The target is a gamma-butyrobetaine hydroxylase-like N-terminal domain-containing protein from Hyphomicrobiales.

Target sequence: MGLQPQSTVDGPLFDANDAPEEIVVARGGRDFRMSWTDGSKAETGAEQLRLRCRCAWCTRARADGEFPNAFEDVAIVAIEPFGAHAAHIRFSDGHDRGIFPWTYLRGIATGAAEAAVRPRG

Starting minibinder sequence: QRYIFIFPYNEKKRYYYLELQEFIAENSISKEDRYIHRIKKGYIIFEIDDEELAKKAMKLVKKIQ

Backbone model:
């Protein structure tokens, strides 16, 4: 039995020109995909987003040398708009401070944004 | 079996959408349930590949409608 809510159009979920047309979160919240109206697409994983969080707490942890180099099994548990140009993303490890501008998300997914992690061998 | 919930975005209902997302995620992470959460401009779409999870989510779905 399918469950279909009544549909009405109230306006765009993400309303800035730099916002994706569609986001897909799949595989238990571990996969993150975006597509734009020009046909471009990008994808990344929840861990890659978590590693690149720029909130004040993550920034402080990196400055103190305490930021992890991996977030094993981390998943996206919620996404919502934050202003016109960003998303607020919540993670399964309890981290709920992640604000990701659309241009930053695109950079992460295309490999242009580097993770701020400690070097490893 | 896949269950699909489609909502036009309504900012006044944002906390209900968050509650539904978190409920599905919490119940999918601890189980081998599968789901796809798709967000399109103007719409929020949940695809749940688990009948029991979809039934449990129905209470929250009714709050959005």
């Amino acid at each position: 039995m399918g469950l279909q809510p009544q549909s009405t159009v109230d306006g765009p979920l993400f309303d800035a020109n730099d916002a994706p047309e569609e986001i897909v979160v799949a595989r238990g919240g571990r996969d993150f995909r975006m597509s734009w109206t020009d046909g471009s697409k990008a994808e990344t994983g929840a861990e890659q987003l978590r590693l690149r969080c720029r909130c004040a707490w993550c920034t402080r942890a990196r400055a103190d040398g305490e930021f992890p180099n991996a977030f094993e099994d981390v998943a996206i548990v919620a996404i919502e708009p934050f202003g016109a140009h960003a998303a607020h993303i919540r993670f399964s490890d309890g981290h709920d401070r992640g604000i990701f501008p659309w241009t930053y998300l695109r950079g992460i997914a295309t490999g242009a944004a580097e993770a701020a992690v400690r070097p490893r061998g | 079996q896949r269950y699909i919930f489609i909502f036009p975005y309504n900012e006044k209902k944002r906390y209900y959408y968050l509650e539904l997302q978190e409920f599905i995620a919490e119940n999918s992470i601890s189980k081998e349930d599968r789901y796809i959460h798709r967000i399109k401009k103007g719409y929020i779409i949940f695809e749940i590949d688990d009948e029991e999870l979809a039934k449990k989510a129905m209470k929250l779905v009714k709050k959005i409608q």

Every structure and outcome here was predicted by computer, and none was measured.

## Candidate 1: F7L

F7L ranked far lower than the starting design, our first baseline. The binder's Phe7, in its first strand, had no steady target contact, yet with leucine the binder could not be placed reliably. The aromatic ring may have supported the binder's own fold.

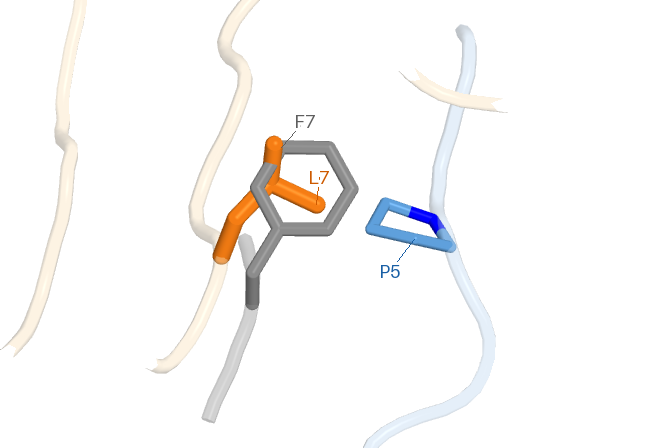
F7L near target Pro5, with the old side chain gray, the new one orange and target residues blue. Here and below, any dashes link polar atoms that lie close in one sampled model; the text goes by what most predictions agree on, which may be fewer bonds.

## Candidate 2: I39T and K41R

Together, I39T and K41R greatly reduced predicted binding. The binder's Ile39, in the second strand, had brushed target Phe14, Glu21 and Glu22, while its loop residue Lys41 made no lasting contact. No dependable complex emerged, and neither swap could be singled out.

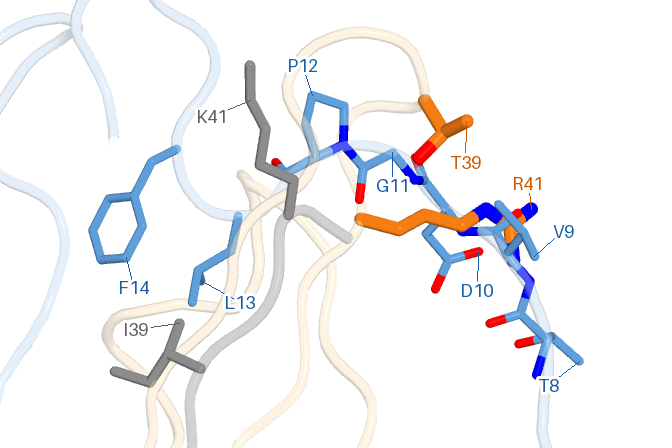
I39T and K41R beside the target stretch from Thr8 to Phe14.

## Candidate 3: P8T

P8T was predicted to bind much worse. The binder's first-strand Pro8 had no stable target partner, so contacts did not explain the uncertain docking with threonine. Proline restricts the backbone, and that rigidity may have mattered.

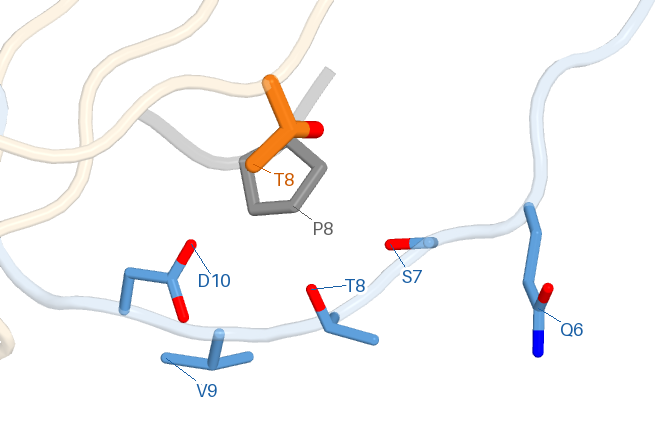
P8T with target Gln6, Ser7, Thr8, Val9 and Asp10.

## Candidate 4: P8T and K41I

Pairing P8T with K41I also ranked far lower. Neither original binder residue had steadily touched the target, and the docking was again uncertain. P8T had done this alone, so the loop isoleucine evidently offered no rescue.

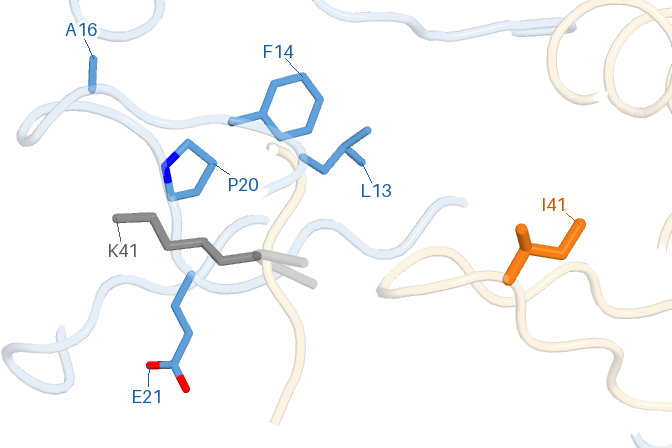
K41I with target Leu13, Phe14, Ala16, Pro20 and Glu21.

## Candidate 5: Y43F

Y43F was expected to hurt badly. It removed only a hydroxyl from the binder's third strand, where Tyr43 had no regular target contact, yet it left no convincing complex. The interface contacts offered no explanation.

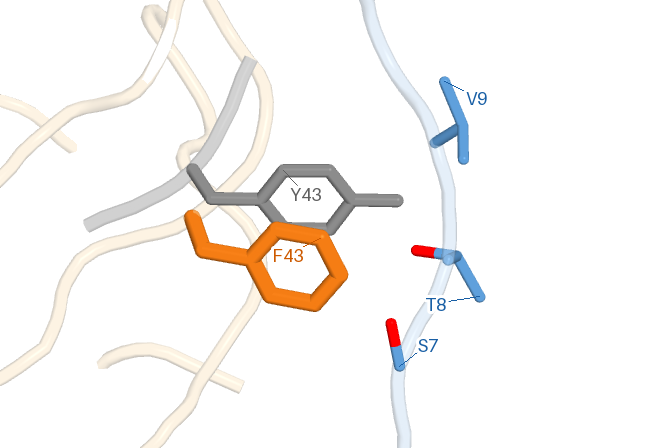
Y43F with target Ser7, Thr8 and Val9.

## Candidate 6: L18A and I39T

With L18A and I39T, predicted binding was reduced. Leu18, in the binder's first helix, had rested against target Glu80. Both swaps removed hydrophobic surface, so either might have caused the unreliable placement that followed.

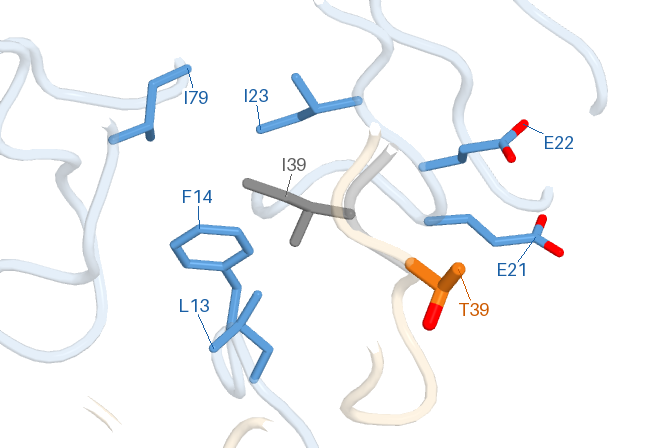
I39T with target Leu13, Phe14, Glu21, Glu22, Ile23 and Ile79.

## Candidate 7: F5D

F5D ranked lower than the baseline. Neither side chain at this first-strand position engaged the target, but the binder shifted. Its Ile36 met target Glu22, and its His37 formed a backbone hydrogen bond with target Ile23. Its Lys31 also approached target Arg30, and that repulsion, or a disturbed fold, may have outweighed the gains.

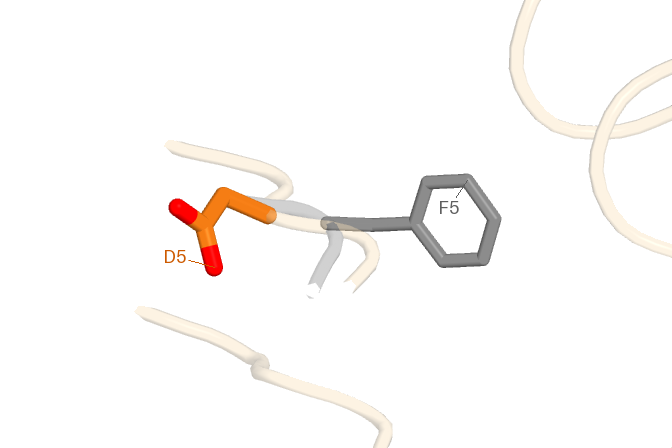
F5D, with no target residue near enough to draw.

## Candidate 8: R14L and R38Q

The candidate carrying R14L and R38Q was predicted to bind worse. The binder's helical Arg14 had formed a salt bridge with target Glu80, while its second-strand Arg38 grazed target Glu22 and Ile23. Removing positive charges beside acidic residues plausibly explained why no clear binding mode remained.

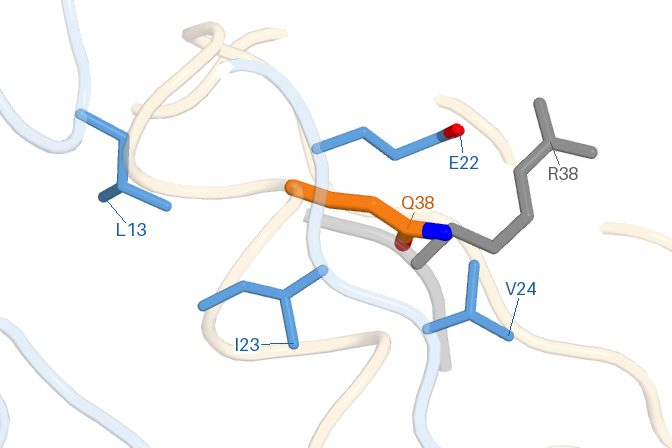
R38Q with target Leu13, Glu22, Ile23 and Val24.

## Candidate 9: E26Y and H37Q

E26Y with H37Q greatly improved predicted binding. In the binder's first helix, Glu26 had lacked a steady partner, whereas Tyr26 lay against target Val77, a hydrophobic side chain suited to an aromatic ring. In its second strand, His37 had only skimmed target Ile23 and Val24, whereas Gln37 nestled against Ile23 and hydrogen-bonded to it, backbone to backbone.

The whole binder also moved, so neither swap could claim the gain alone. Both were carried into the new baseline.

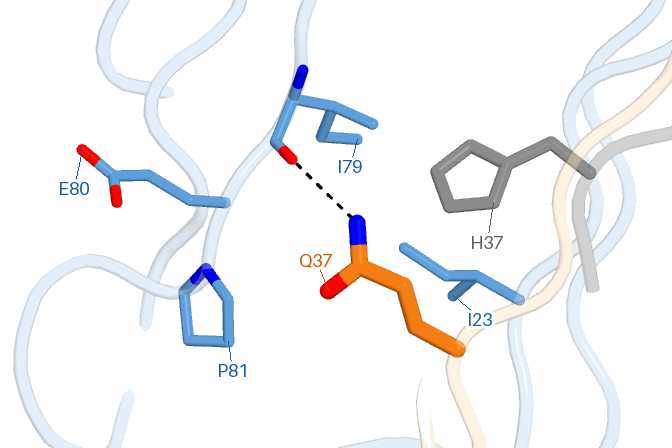
H37Q with target Ile23, Ile79, Glu80 and Pro81.

## Candidate 10: R34I and I39P

R34I plus I39P ranked far below the new baseline. The binder's loop residue Arg34 had touched target Ala26, close to the like-charged target Arg33. Binder Ile39 had contacted target Ile23 and Trp102 and made a backbone hydrogen bond with Glu21. Proline lacks the amide hydrogen used in strand pairing, which may be why this variant found no reliable position.

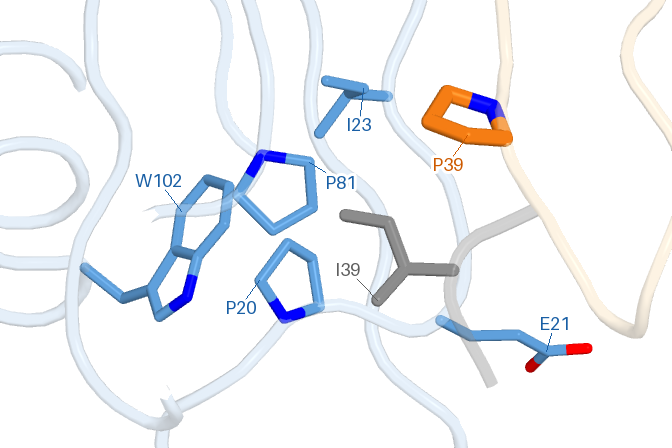
I39P with target Pro20, Glu21, Ile23, Pro81 and Trp102.

## Candidate 11: E22D and D33S

E22D and D33S were expected to hurt considerably. The binder's shorter Asp22 kept the helix's salt bridge to target Arg90, and its Ser33, like Asp33, only brushed the target around Ala26 to Gly28. Binder Lys40 even gained a backbone hydrogen bond with target Glu21, so the contacts did not account for the drop.

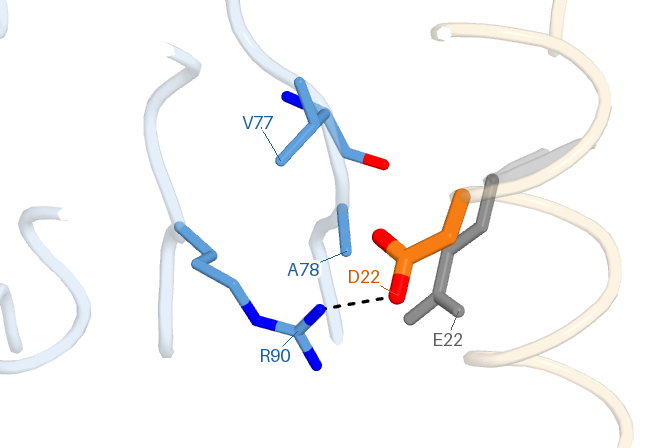
E22D with target Val77, Ala78 and Arg90.

## Candidate 12: Y35G and Q37N

After Y35G and Q37N, predicted binding was sharply reduced. The binder's second-strand Tyr35 had leaned on target Val25 and Ile79 and paired with Val25's backbone. Gly35 hardly reached Val25, and as the binder shifted, the backbone bond at its position 37 moved from target Ile23 to Val25. Trading a large ring for flexible glycine was a likely cost, though it was not tested alone.

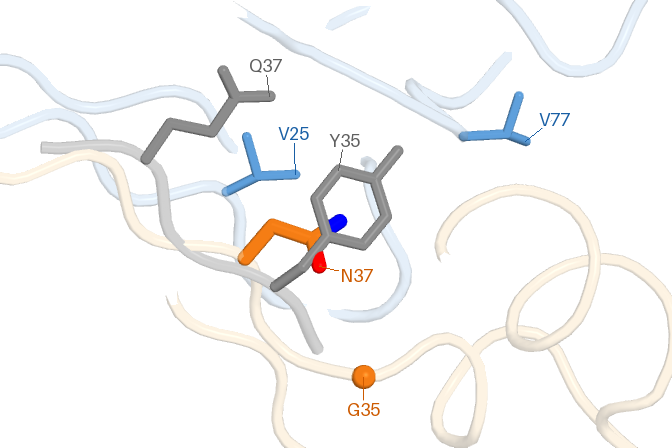
Y35G and Q37N with target Val25 and Val77.

## Candidate 13: I39Q

On its own, I39Q was predicted to bind far worse. The binder's Ile39 had sat against target Ile23 and Trp102, and with glutamine no trustworthy complex appeared. Since glutamine can still form backbone hydrogen bonds, this suggested that the hydrophobic, branched side chain itself mattered.

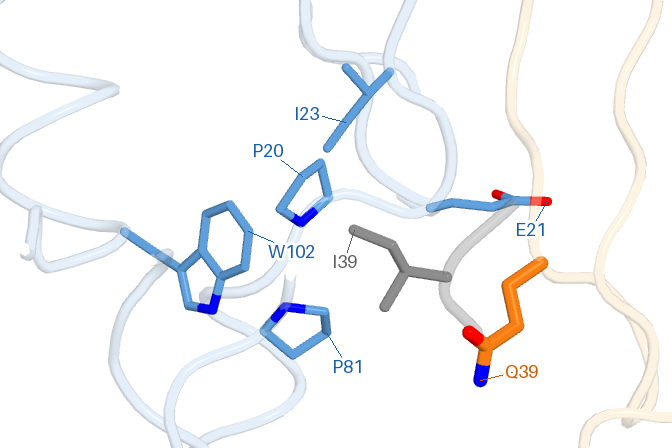
I39Q with target Pro20, Glu21, Ile23, Pro81 and Trp102.

## Candidate 14: A25L and R38L

The combination of A25L and R38L ranked much lower. The binder's small Ala25 had fitted against target Val77, and its Arg38 had formed a salt bridge with target Glu22. Crowding at the helix, lost charge on the strand, or both could have left the docking unresolved.

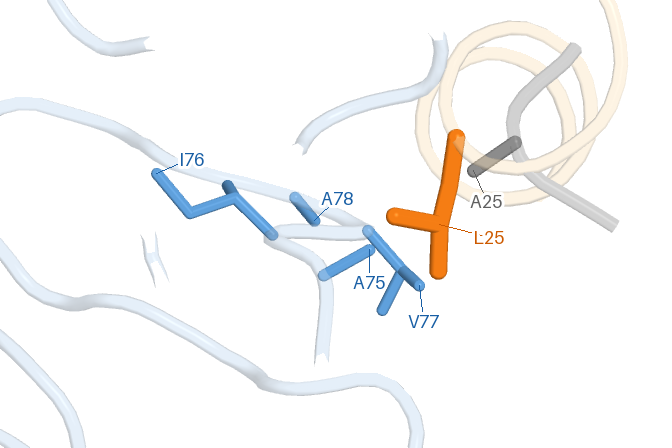
A25L with target Ala75, Ile76, Val77 and Ala78.

## Candidate 15: S30E

S30E was expected to help, and it joined the baseline. Neither serine nor glutamate at this binder loop position held a steady target contact. Longer-range attraction to target Arg27 and Arg30 was conceivable, but no direct contact explained the gain.

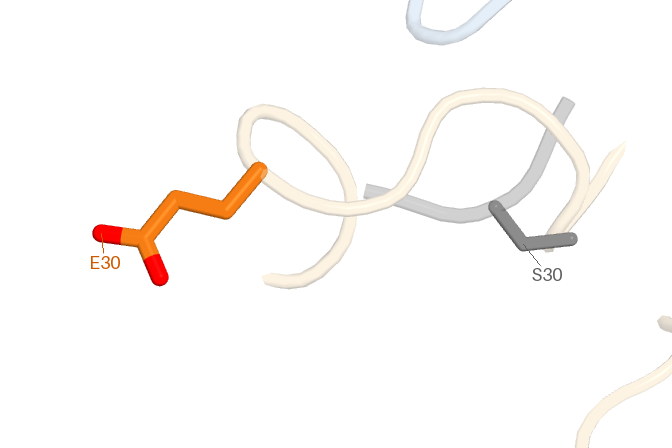
S30E, with no target residue close enough to show.

## Candidate 16: K12E

K12E reduced predicted binding and was dropped. This binder loop position had no lasting target contact before or after, but binder Leu18 lost its contact with target Arg90. The charge reversal may therefore have acted indirectly.

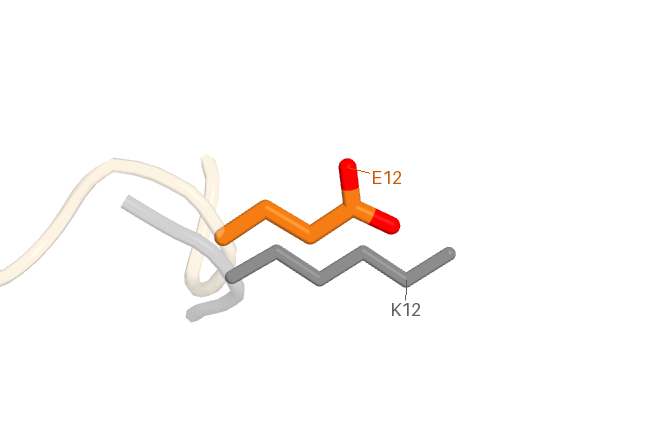
K12E, with no target residue within drawing range.

## Candidate 17: N10S and Y17L

N10S with Y17L was predicted to bind better, and both swaps were kept. Neither the binder's loop position 10 nor its helix position 17 steadily touched the target in either version. Nearby, binder Arg14 settled against target Glu80, while binder Leu18 lost touch with target Arg90. That same loss had accompanied K12E, so it was unlikely to have decided either outcome.

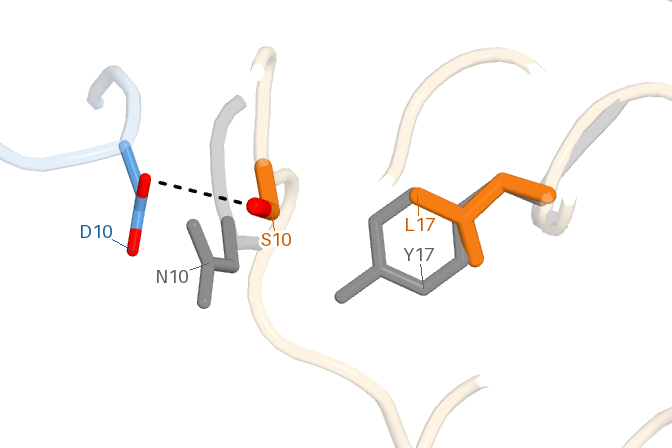
N10S and Y17L with target Asp10.

## The final design

Candidate 17 was the best overall. Carrying N10S, Y17L, E26Y, S30E and H37Q, it ranked far higher than the start and had a confidently predicted interface.

Final sequence: QRYIFIFPYSEKKRYYLLELQEFIAYNSIEKEDRYIQRIKKGYIIFEIDDEELAKKAMKLVKKIQ

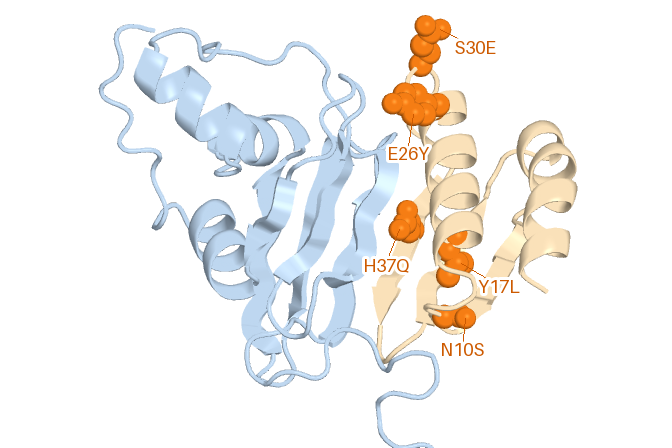
The final complex, with the target pale blue, the binder pale orange and side chains that differ from the start as orange spheres.

## What this target wants

The predictions favored a binder helix lying along target Val77 to Glu80. In the final design, the binder's small Ala25 and aromatic Tyr26 covered target Val77, its Leu18 rested on Glu80, and its Gln21 hydrogen-bonded to the backbone of Ile79. Opposite charges completed this face, pairing binder Arg14 with target Glu80 and binder Glu22 with target Arg90.

They also favored a binder strand paired with the target's strand from Glu21 to Ala26. Binder Gln37 and Ile39 finished with backbone bonds to target Val25 and Ile23 respectively, two residues along from their partners in candidate 9. Position 39 appeared to need a hydrophobic side chain, which ended up against target Phe14 and Ile79. Charges matched here too, with binder Arg38 bridging to target Glu22, and Glu32 in the preceding binder loop bridging to target Arg27 and Arg30.

The predictions argued against polar residues or proline at binder position 39. Shrinking binder Leu18, Glu22 or Tyr35, enlarging Ala25, and neutralizing Arg14 or Arg38 also ranked lower, though only ever in paired swaps. Finally, they favored keeping binder Phe5, Phe7, Pro8, Lys12 and Tyr43, where single swaps reduced predicted binding even with no steady target contact to lose.